A binder at this site had to fit a surface with two kinds of chemistry: hydrophobic and aromatic side chains on helices, which offered area to bury, and short loops, whose backbone offered partners for hydrogen bonds. The target was the rubrerythrin diiron-binding domain-containing protein from Bacillales, possibly a single domain of it, and the binder was a nanobody. All structures were modelled, and any effect on binding described here is a calculated prediction rather than a measurement.

Target sequence: MPLPYSALQESMRIIHDTAAGESNAEAFYRRLLELAPSEEERTIISSIRDDERRHLQILREIYLAFTGKEVQVSVPISVYNEATSYEGALKQALYTKWRMIEQAGSILAAMPTGYYQNLLAKIAVDNVAIVSKWNYLLISLLHS

Starting nanobody: EVQLVESGGGLVQAGGSLRLSCVASGITLSDYAMAWYRQPPGNERDWVATIYREVIFYADSVKGRFTVSRDNAKNTLYLQMNSLEPEDTATYYCWDISNQIWGQGTLVTVSS

Computed backbone of the complex, before any changes:
């Protein structure tokens, strides 16, 4: 990789944009919990939401550590559409996590070795587990 | 043992210049992300600049006046401060972001 400083700048942009979406993510999980058909599914969705909250806080910490700047939250006007089906919402969540996992390798390679790279690696592992939880919810819905 | 030791602080009149140094031992500075922070009297620490390899970020308040550089042969990080203002009065710290290690700080006082 011939331009490592460019890779770090791109990684900071991705981290910023991911963390800036927190209000939209909260709205998404609130609606998903309203739609979930069972306590088991609500419990799983709540566990994913809680992991996401922790991950976004860590991403803000990383952005602050490297750039000295707070993440500016995007305009809070929710784009969540209440007409979105539960199945559609689960698929959207799954695709979002696939994209995040695909980006994780590049972000990790751009980060200096140490504390924050280790935090990002833990997030990447958590995201693999989260993908498994989204798949479980989809399979449960389709076979119910 | 990893240590960061800042030096070069002192009293300077507004408009003047100072160069701060941060000498590292126990690590090779160029392998890690390093930062300068400052803590004005009675206030929280403020970020000044970050350097990793060839990437440098500066706080808006210091852009154009402060320059970060590194001398790998001396394992030393520098902060060149020009056009100093009384608002730049602070204890300046270097921070190894990667290993979470702070130096002891060096006091800069800018008189009006």
């Amino acid at each position: 990789m011939p331009l490592p400083y460019s890779a770090l700048q791109e990684s900071m942009r991705i981290i910023h944009d991911t963390a800036a979406g927190e209000s939209n993510a909260e709205a998404f999980y609130r609606r998903l919990l309203e739609l979930a058909p069972s306590e088991e599914e609500r419990t799983i969705i709540s566990s994913i939401r809680d992991d996401e909250r922790r991950h976004l806080q860590i991403l803000r910490e990383i952005y602050l550590a490297f750039t000295g700047k707070e993440v500016q939250v995007s305009v809070p006007i929710s784009v969540y559409n209440e007409a979105t089906s539960y199945e559609g919402a689960l698929k959207q969540a799954l695709y979002t996590k696939w994209r995040m996992i695909e980006q994780a390798g590049s972000i990790l390679a751009a980060m200096p070795t140490g504390y924050y790279q280790n935090l990002l690696a833990k997030i990447a592992v958590d995201n693999v587990a989260i993908v498994s939880k989204w798949n479980y919810l989809l399979i449960s819905l389709l076979h119910s | 043992e990893v240590q960061l030791v800042e030096s070069g602080g002192g009293l300077v009149q507004a408009g003047g210049s100072l160069r701060l140094s941060c000498v590292a031992s126990g690590i090779t500075l160029s392998d890690y992300a390093m930062a300068w922070y400052r803590q004005p009297p009675g206030n929280e620490r403020d970020w000044v600049a970050t350097i990793y390899r060839e990437v440098i970020f500066y706080a808006d308040s210091v852009k154009g006046r402060f320059t970060v550089s590194r001398d790998n042969a001396k394992n030393t990080l520098y902060l060149q401060m020009n056009s100093l203002e009384p608002e730049d009065t602070a204890t300046y710290y270097c921070w190894d972001i990667s290993n979470q290690i702070w130096g002891q700080g060096t006091l800069v006082t800018v008189s009006s």

Residues are numbered sequentially along each chain, not by an antibody scheme. The target's helices supplied Leu8, Gln9, Met12, Ala65, Phe66, Thr67, Ala110, Tyr115 and Tyr116, and its loops supplied Gly68, Pro112 and Thr113. The nanobody approached mainly with CDR2 and CDR3. Its CDR2 residue Thr50 hydrogen-bonded to the backbone of target Phe66, while framework Trp47 covered target Thr67 and Gly68. Each mutant was made from the baseline, the best design up to that point, and compared with it.

The first mutant changed Tyr52 to Arg in CDR2, where the tyrosine lay against target Leu8 and Pro112. The calculation strongly disfavored it. No reliable binding arrangement emerged, plausibly because a flexible, charged side chain was a poor substitute for a ring between two nonpolar partners.

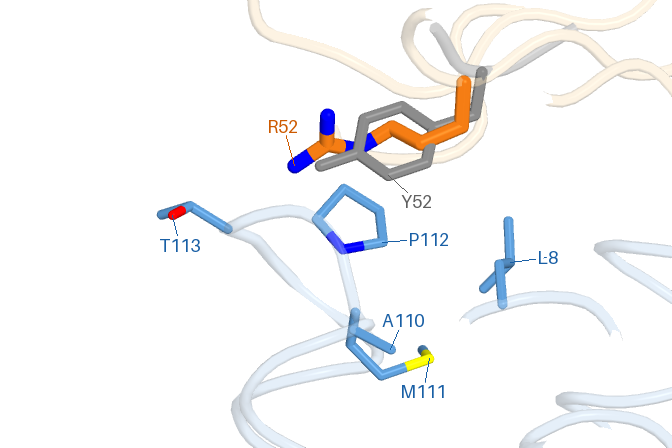
Tyr52 to Arg near target Leu8 and Pro112, with the old side chain in gray, the new one in orange and target residues in blue. The close-ups each come from a single predicted structure, whose polar contacts are dashed; the text counts only contacts that most of the models share.

Phe57, also in CDR2, rested on target Gln9. Changing Phe57 to Asp was predicted to diminish binding greatly, and the complex could not be modelled with confidence. Aspartate offered little surface, and its charge would probably have been costly to bury.

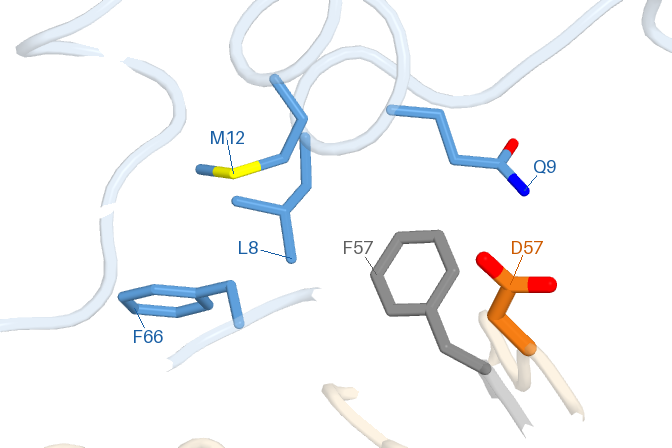
Phe57 to Asp, with target Leu8, Gln9, Met12 and Phe66.

One mutant combined Tyr32 to Thr in CDR1 with Phe57 to Tyr. Tyr32 had only grazed target Thr113, and Phe57 had touched Gln9. The pair was favored by the calculation and became the baseline. Thr32 made no lasting contact, while Tyr57 lay against target Thr67. The hydroxylated ring may have suited that somewhat polar neighbor, but the two mutations could not be credited separately.

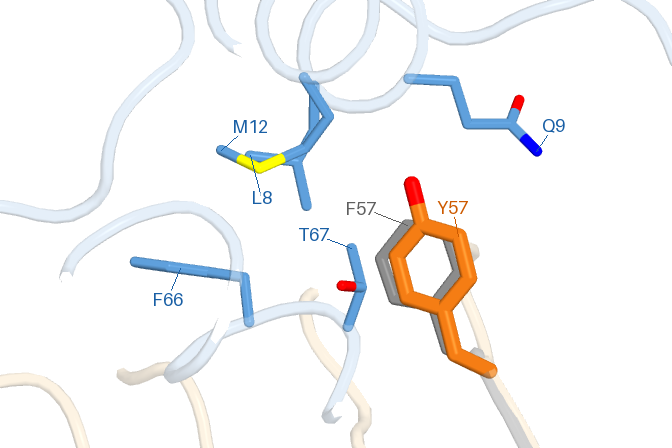
Phe57 to Tyr, with target Gln9, Phe66 and Thr67.

In CDR3, Ser98 to His altered a residue whose backbone hydrogen-bonded to the backbone of target Tyr115. This mutant was expected to be a much weaker binder, and its placement on the target was uncertain. Histidine has the same backbone groups, so its bulky ring may have prevented the close approach that the bond required.

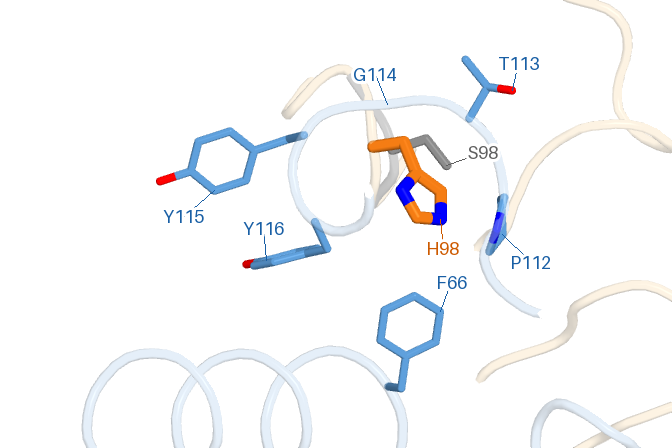
Ser98 to His, with the target segment from Pro112 to Tyr116.

Tyr57 to Phe was paired with Ile97 to Ala. Tyr57 had touched target Thr67, and Ile97, in CDR3, had reached Ala65, Phe66 and Tyr116. The calculation disfavored the combination. Phe57 returned to target Gln9, Ala97 kept only Tyr116, and the nanobody's Trp95 gained contact with that same tyrosine. Lost hydrophobic coverage at position 97 was a plausible cost, although the reversion at 57 may also have mattered.

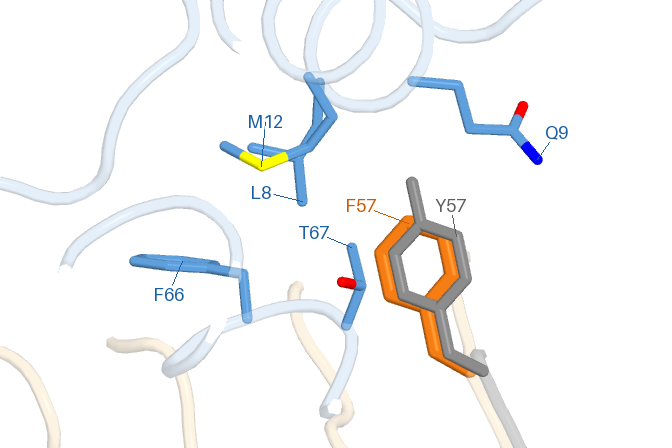
Tyr57 to Phe, with target Gln9, Phe66 and Thr67.

Tyr52 to Met put a flexible, nonpolar chain in place of the ring that spanned target Leu8 and Pro112. A large loss of binding was predicted. Met52 touched Leu8 and Phe66 but no longer Pro112, and the nanobody's Arg53 gained a hydrogen bond to the backbone of target Ala110. Hydrophobicity alone seemed insufficient here, perhaps because a flat ring fitted the proline better.

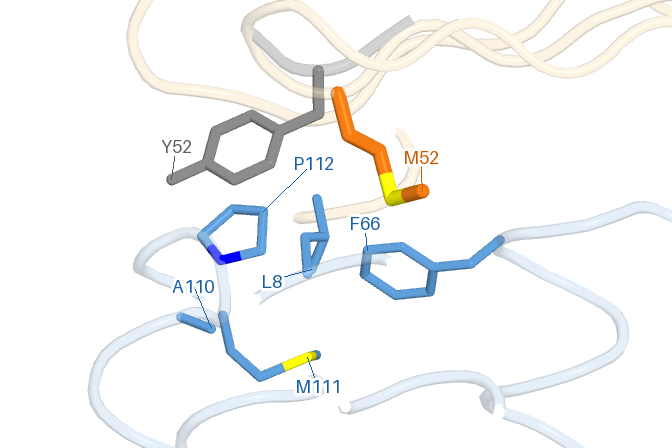
Tyr52 to Met, with target Leu8, Phe66, Ala110 and Pro112.

Tyr57 to Lys and Ile97 to Arg introduced positive charges where the nanobody had met target Thr67 and the patch of Ala65, Phe66 and Tyr116. Together they were heavily disfavored by the calculation, which found no dependable pose. None of those partners could neutralize a buried charge, so either mutation might have been responsible.

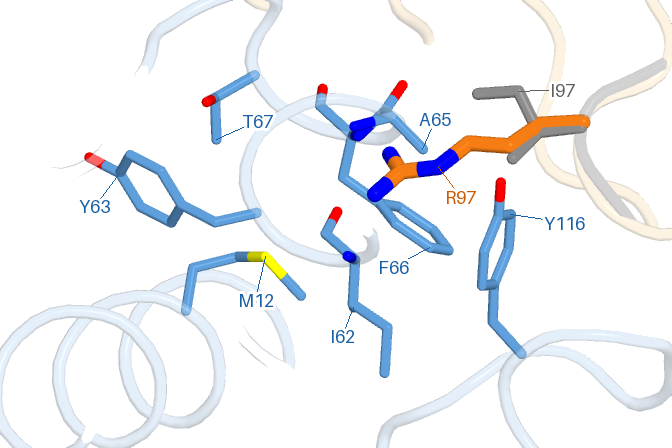
Ile97 to Arg, laid onto the earlier design's pose, with target Ala65, Phe66 and Tyr116.

Trp95 to Phe shrank a CDR3 ring that had leaned on target Ala65. This was predicted to boost binding, and the mutant became the baseline. Phe95 had no persistent contact with the target, so its contacts did not explain the gain. The smaller ring may have let CDR3 settle differently. In this baseline, nanobody Ile97 touched target Phe66 and Tyr116, Ala33 touched Phe66 and Pro112, and Ser98 also bonded to the backbone of Thr113.

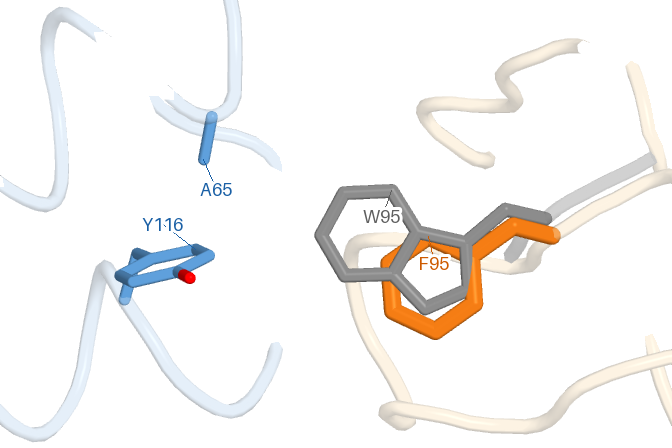
Trp95 to Phe, with target Ala65 and Tyr116.

Ser98 to Asn came with Gln100 to Val, both in CDR3. The serine had hydrogen-bonded to the backbone of target Thr113 and Tyr115, and the glutamine had lain against Tyr115. The result was expected to be a far weaker binder. Asn98 kept both bonds, touched Pro112 and bonded to its backbone too, but Val100 hardly reached Tyr115. That lost coverage was a possible cause, and the extra hydrogen bond did not rescue the mutant.

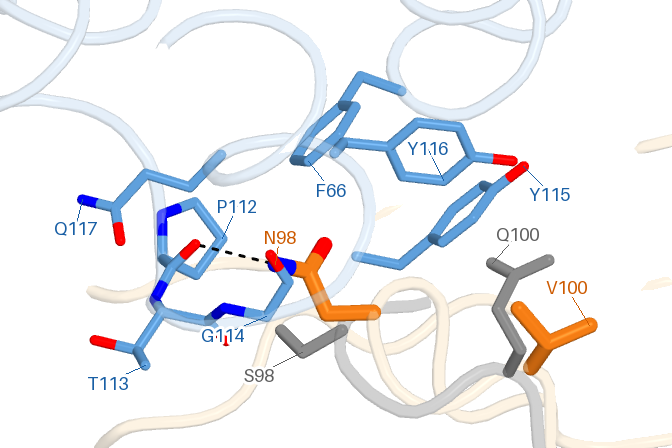
Ser98 to Asn and Gln100 to Val, with target Pro112, Thr113 and Tyr115.

Gln100 to Tyr placed a ring where the glutamine had met target Tyr115. Predicted binding fell sharply. Tyr100 touched both Tyr115 and Tyr116, but nanobody Ala33 lost target Pro112, and Ser98 lost its bond to Thr113. The larger side chain apparently made its new contact at the cost of shifting the nanobody against the neighboring loop.

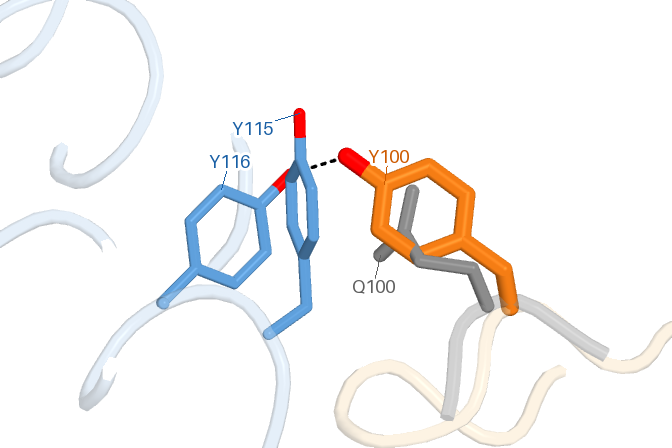
Gln100 to Tyr, with target Tyr115 and Tyr116.

Tyr52 to Leu and Ile97 to Tyr removed the ring beside target Leu8 and Pro112 and added one beside Phe66 and Tyr116. The calculation strongly disfavored this exchange and gave no trustworthy complex. Losing Tyr52 could have been enough, judging by its earlier replacements, so the effect of Tyr97 remained unknown.

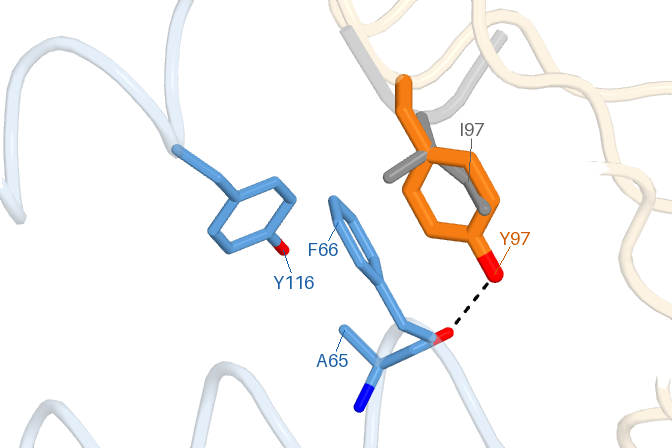
Ile97 to Tyr, with target Ala65, Phe66 and Tyr116.

Tyr57 to Arg, made alone, replaced the ring that rested on target Thr67. Binding was predicted to diminish greatly, and no well-defined pose was found. Since aspartate had also fared badly there, this position appeared to tolerate neither sign of charge in place of a ring.

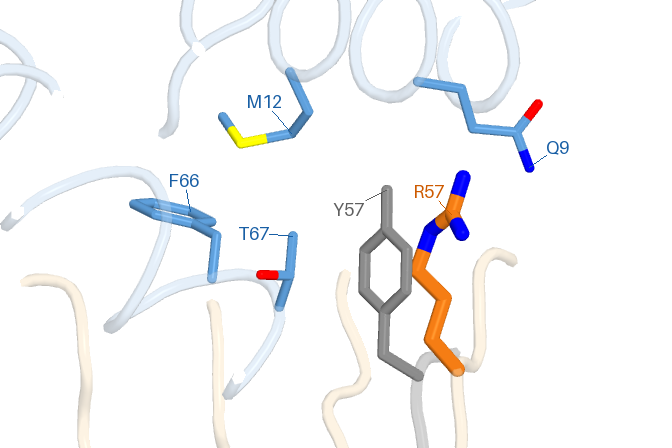
Tyr57 to Arg, with target Gln9, Met12, Phe66 and Thr67.

Two CDR2 mutations, Val55 to Gln and Tyr57 to Met, changed the residues that met target Leu8 and Gln9, and Thr67, respectively. A much weaker binder was expected. Gln55 touched Leu8 and bonded to the backbone of target Ala7 and Leu8, while Met57 moved to Leu8, Gln9 and Met12. Nanobody Tyr37 and Ile97 gained target Gly68 and Ala65, respectively. However, Thr50 no longer lay against target Phe66, and Ser98 lost both hydrogen bonds. The new contacts seemed to belong to a shifted pose that gave up the hold on the Thr113 loop.

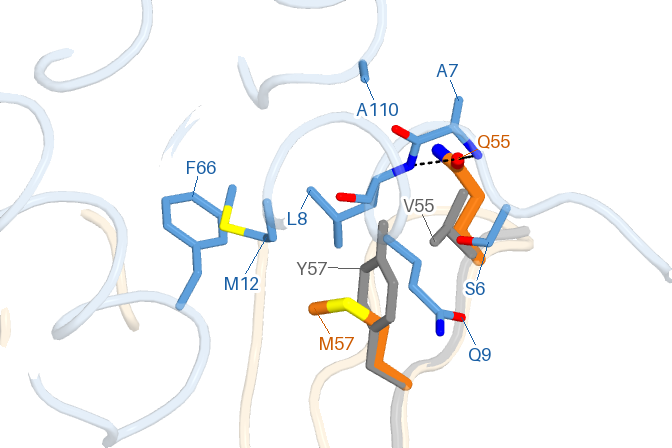
Val55 to Gln and Tyr57 to Met, with the old binder laid onto the new pose, beside target Ala7, Leu8, Gln9 and Met12.

Ala33 to Ile enlarged a CDR1 residue that touched target Phe66 and Pro112. The mutant was disfavored by the calculation. Ile33 had the same partners, so the contacts offered no clear explanation, though a branched side chain may have crowded a space that a methyl group already filled.

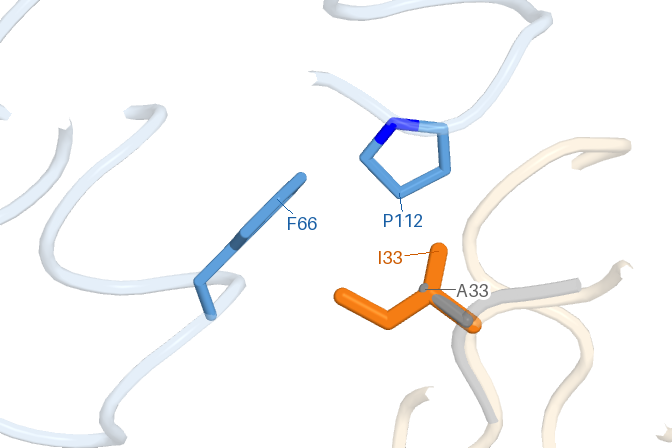
Ala33 to Ile, with target Phe66 and Pro112.

Asp31 to Tyr, in CDR1, accompanied Tyr57 to Thr. The aspartate had just brushed target Pro112, and the tyrosine had covered Thr67. These mutations were predicted to diminish binding severely, leaving the pose unresolved. Threonine retained a hydroxyl but lacked the ring's reach, a likely cost, although added bulk at position 31 could also have contributed.

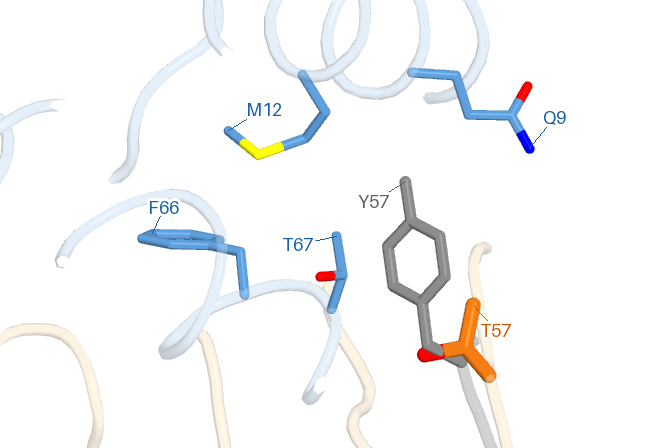
Tyr57 to Thr, with target Gln9, Phe66 and Thr67.

Tyr57 to Phe was combined with Ser98 to Asn, altering the contact with target Thr67 and the residue bonded to Thr113 and Tyr115. This mutant was expected to be a weaker binder. Phe57 touched Gln9 and Thr67. Asn98 touched Pro112 and kept the Thr113 bond, but the backbone pairing with Tyr115 disappeared. That loss or the missing hydroxyl at 57 could have accounted for the decline.

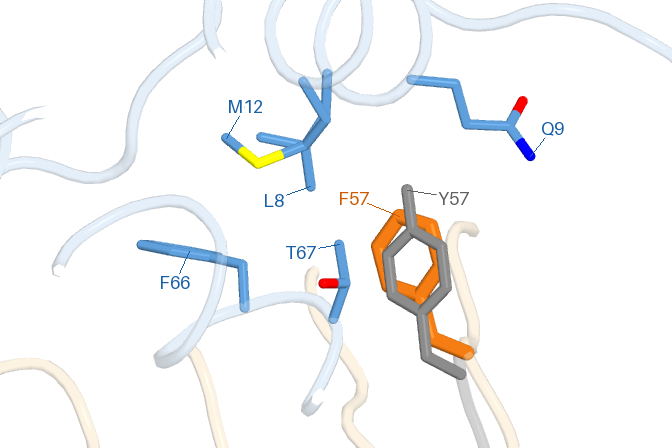
Tyr57 to Phe, with target Gln9, Phe66 and Thr67.

Asp31 to Ile and Tyr52 to Asn both changed neighbors of target Pro112: the aspartate had skimmed it, and the tyrosine had bridged it to Leu8. The calculation disfavored the pair by a wide margin and could not place the nanobody reliably. A short amide probably could not cover those nonpolar residues, though Ile31 was never assessed alone.

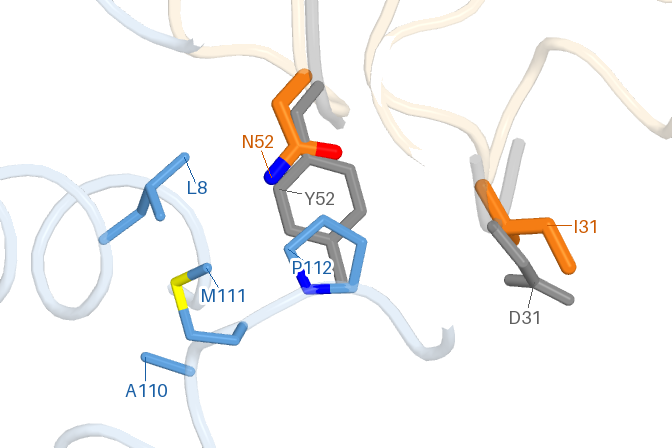
Tyr52 to Asn and Asp31 to Ile, with target Leu8 and Pro112.

Ile97 to Leu was joined with Ser98 to Asn. The isoleucine had contacted target Phe66 and Tyr116, and the serine had bonded to Thr113 and Tyr115. The pair was predicted to boost binding and became the baseline. Leu97 kept both aromatic partners, while Asn98 kept both bonds and also lay against Thr113. Nanobody Tyr57 gained target Phe66 as Ala33 lost it. The fit may have improved through these small adjustments, but neither mutation was isolated, and Asn98 had already appeared in two disfavored mutants.

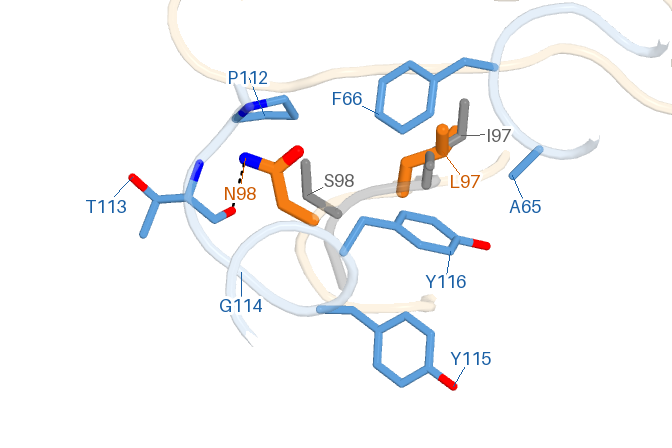
Ile97 to Leu and Ser98 to Asn, with target Phe66, Thr113, Tyr115 and Tyr116.

This mutant was the best design overall. It carried Tyr32 to Thr, Phe57 to Tyr, Trp95 to Phe, Ile97 to Leu and Ser98 to Asn. Its interface was modelled with confidence, and it was expected to be a far stronger binder than the starting nanobody.

Final nanobody: EVQLVESGGGLVQAGGSLRLSCVASGITLSDTAMAWYRQPPGNERDWVATIYREVIYYADSVKGRFTVSRDNAKNTLYLQMNSLEPEDTATYYCFDLNNQIWGQGTLVTVSS

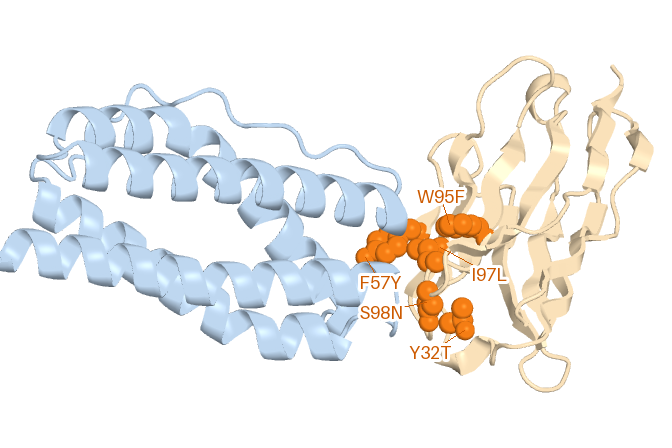
The whole final complex, with the target in pale blue, the binder in pale orange and the side chains that differ from the start as orange spheres.

For this target, the predictions favored a binder that covered the nonpolar patches while holding the loop backbone. In CDR2, that meant tyrosine at 52 across target Leu8 and Pro112, and tyrosine at 57 against Phe66 and Thr67. Val55, Thr50 and framework Trp47 stayed in place around them, although none was varied alone. In CDR3, the preferred designs had a branched aliphatic residue at 97 against target Phe66 and Tyr116, a compact polar residue at 98 bonded to the backbone of Thr113 and Tyr115, and glutamine at 100 against Tyr115. Alanine was favored over isoleucine at 33, and phenylalanine over tryptophan at 95.

The predictions argued against removing the ring or adding charge at 52 or 57, against the bulkier rings tried at 98 and 100, and against gaining new contacts at the expense of the hydrogen bonds to target Thr113 and Tyr115.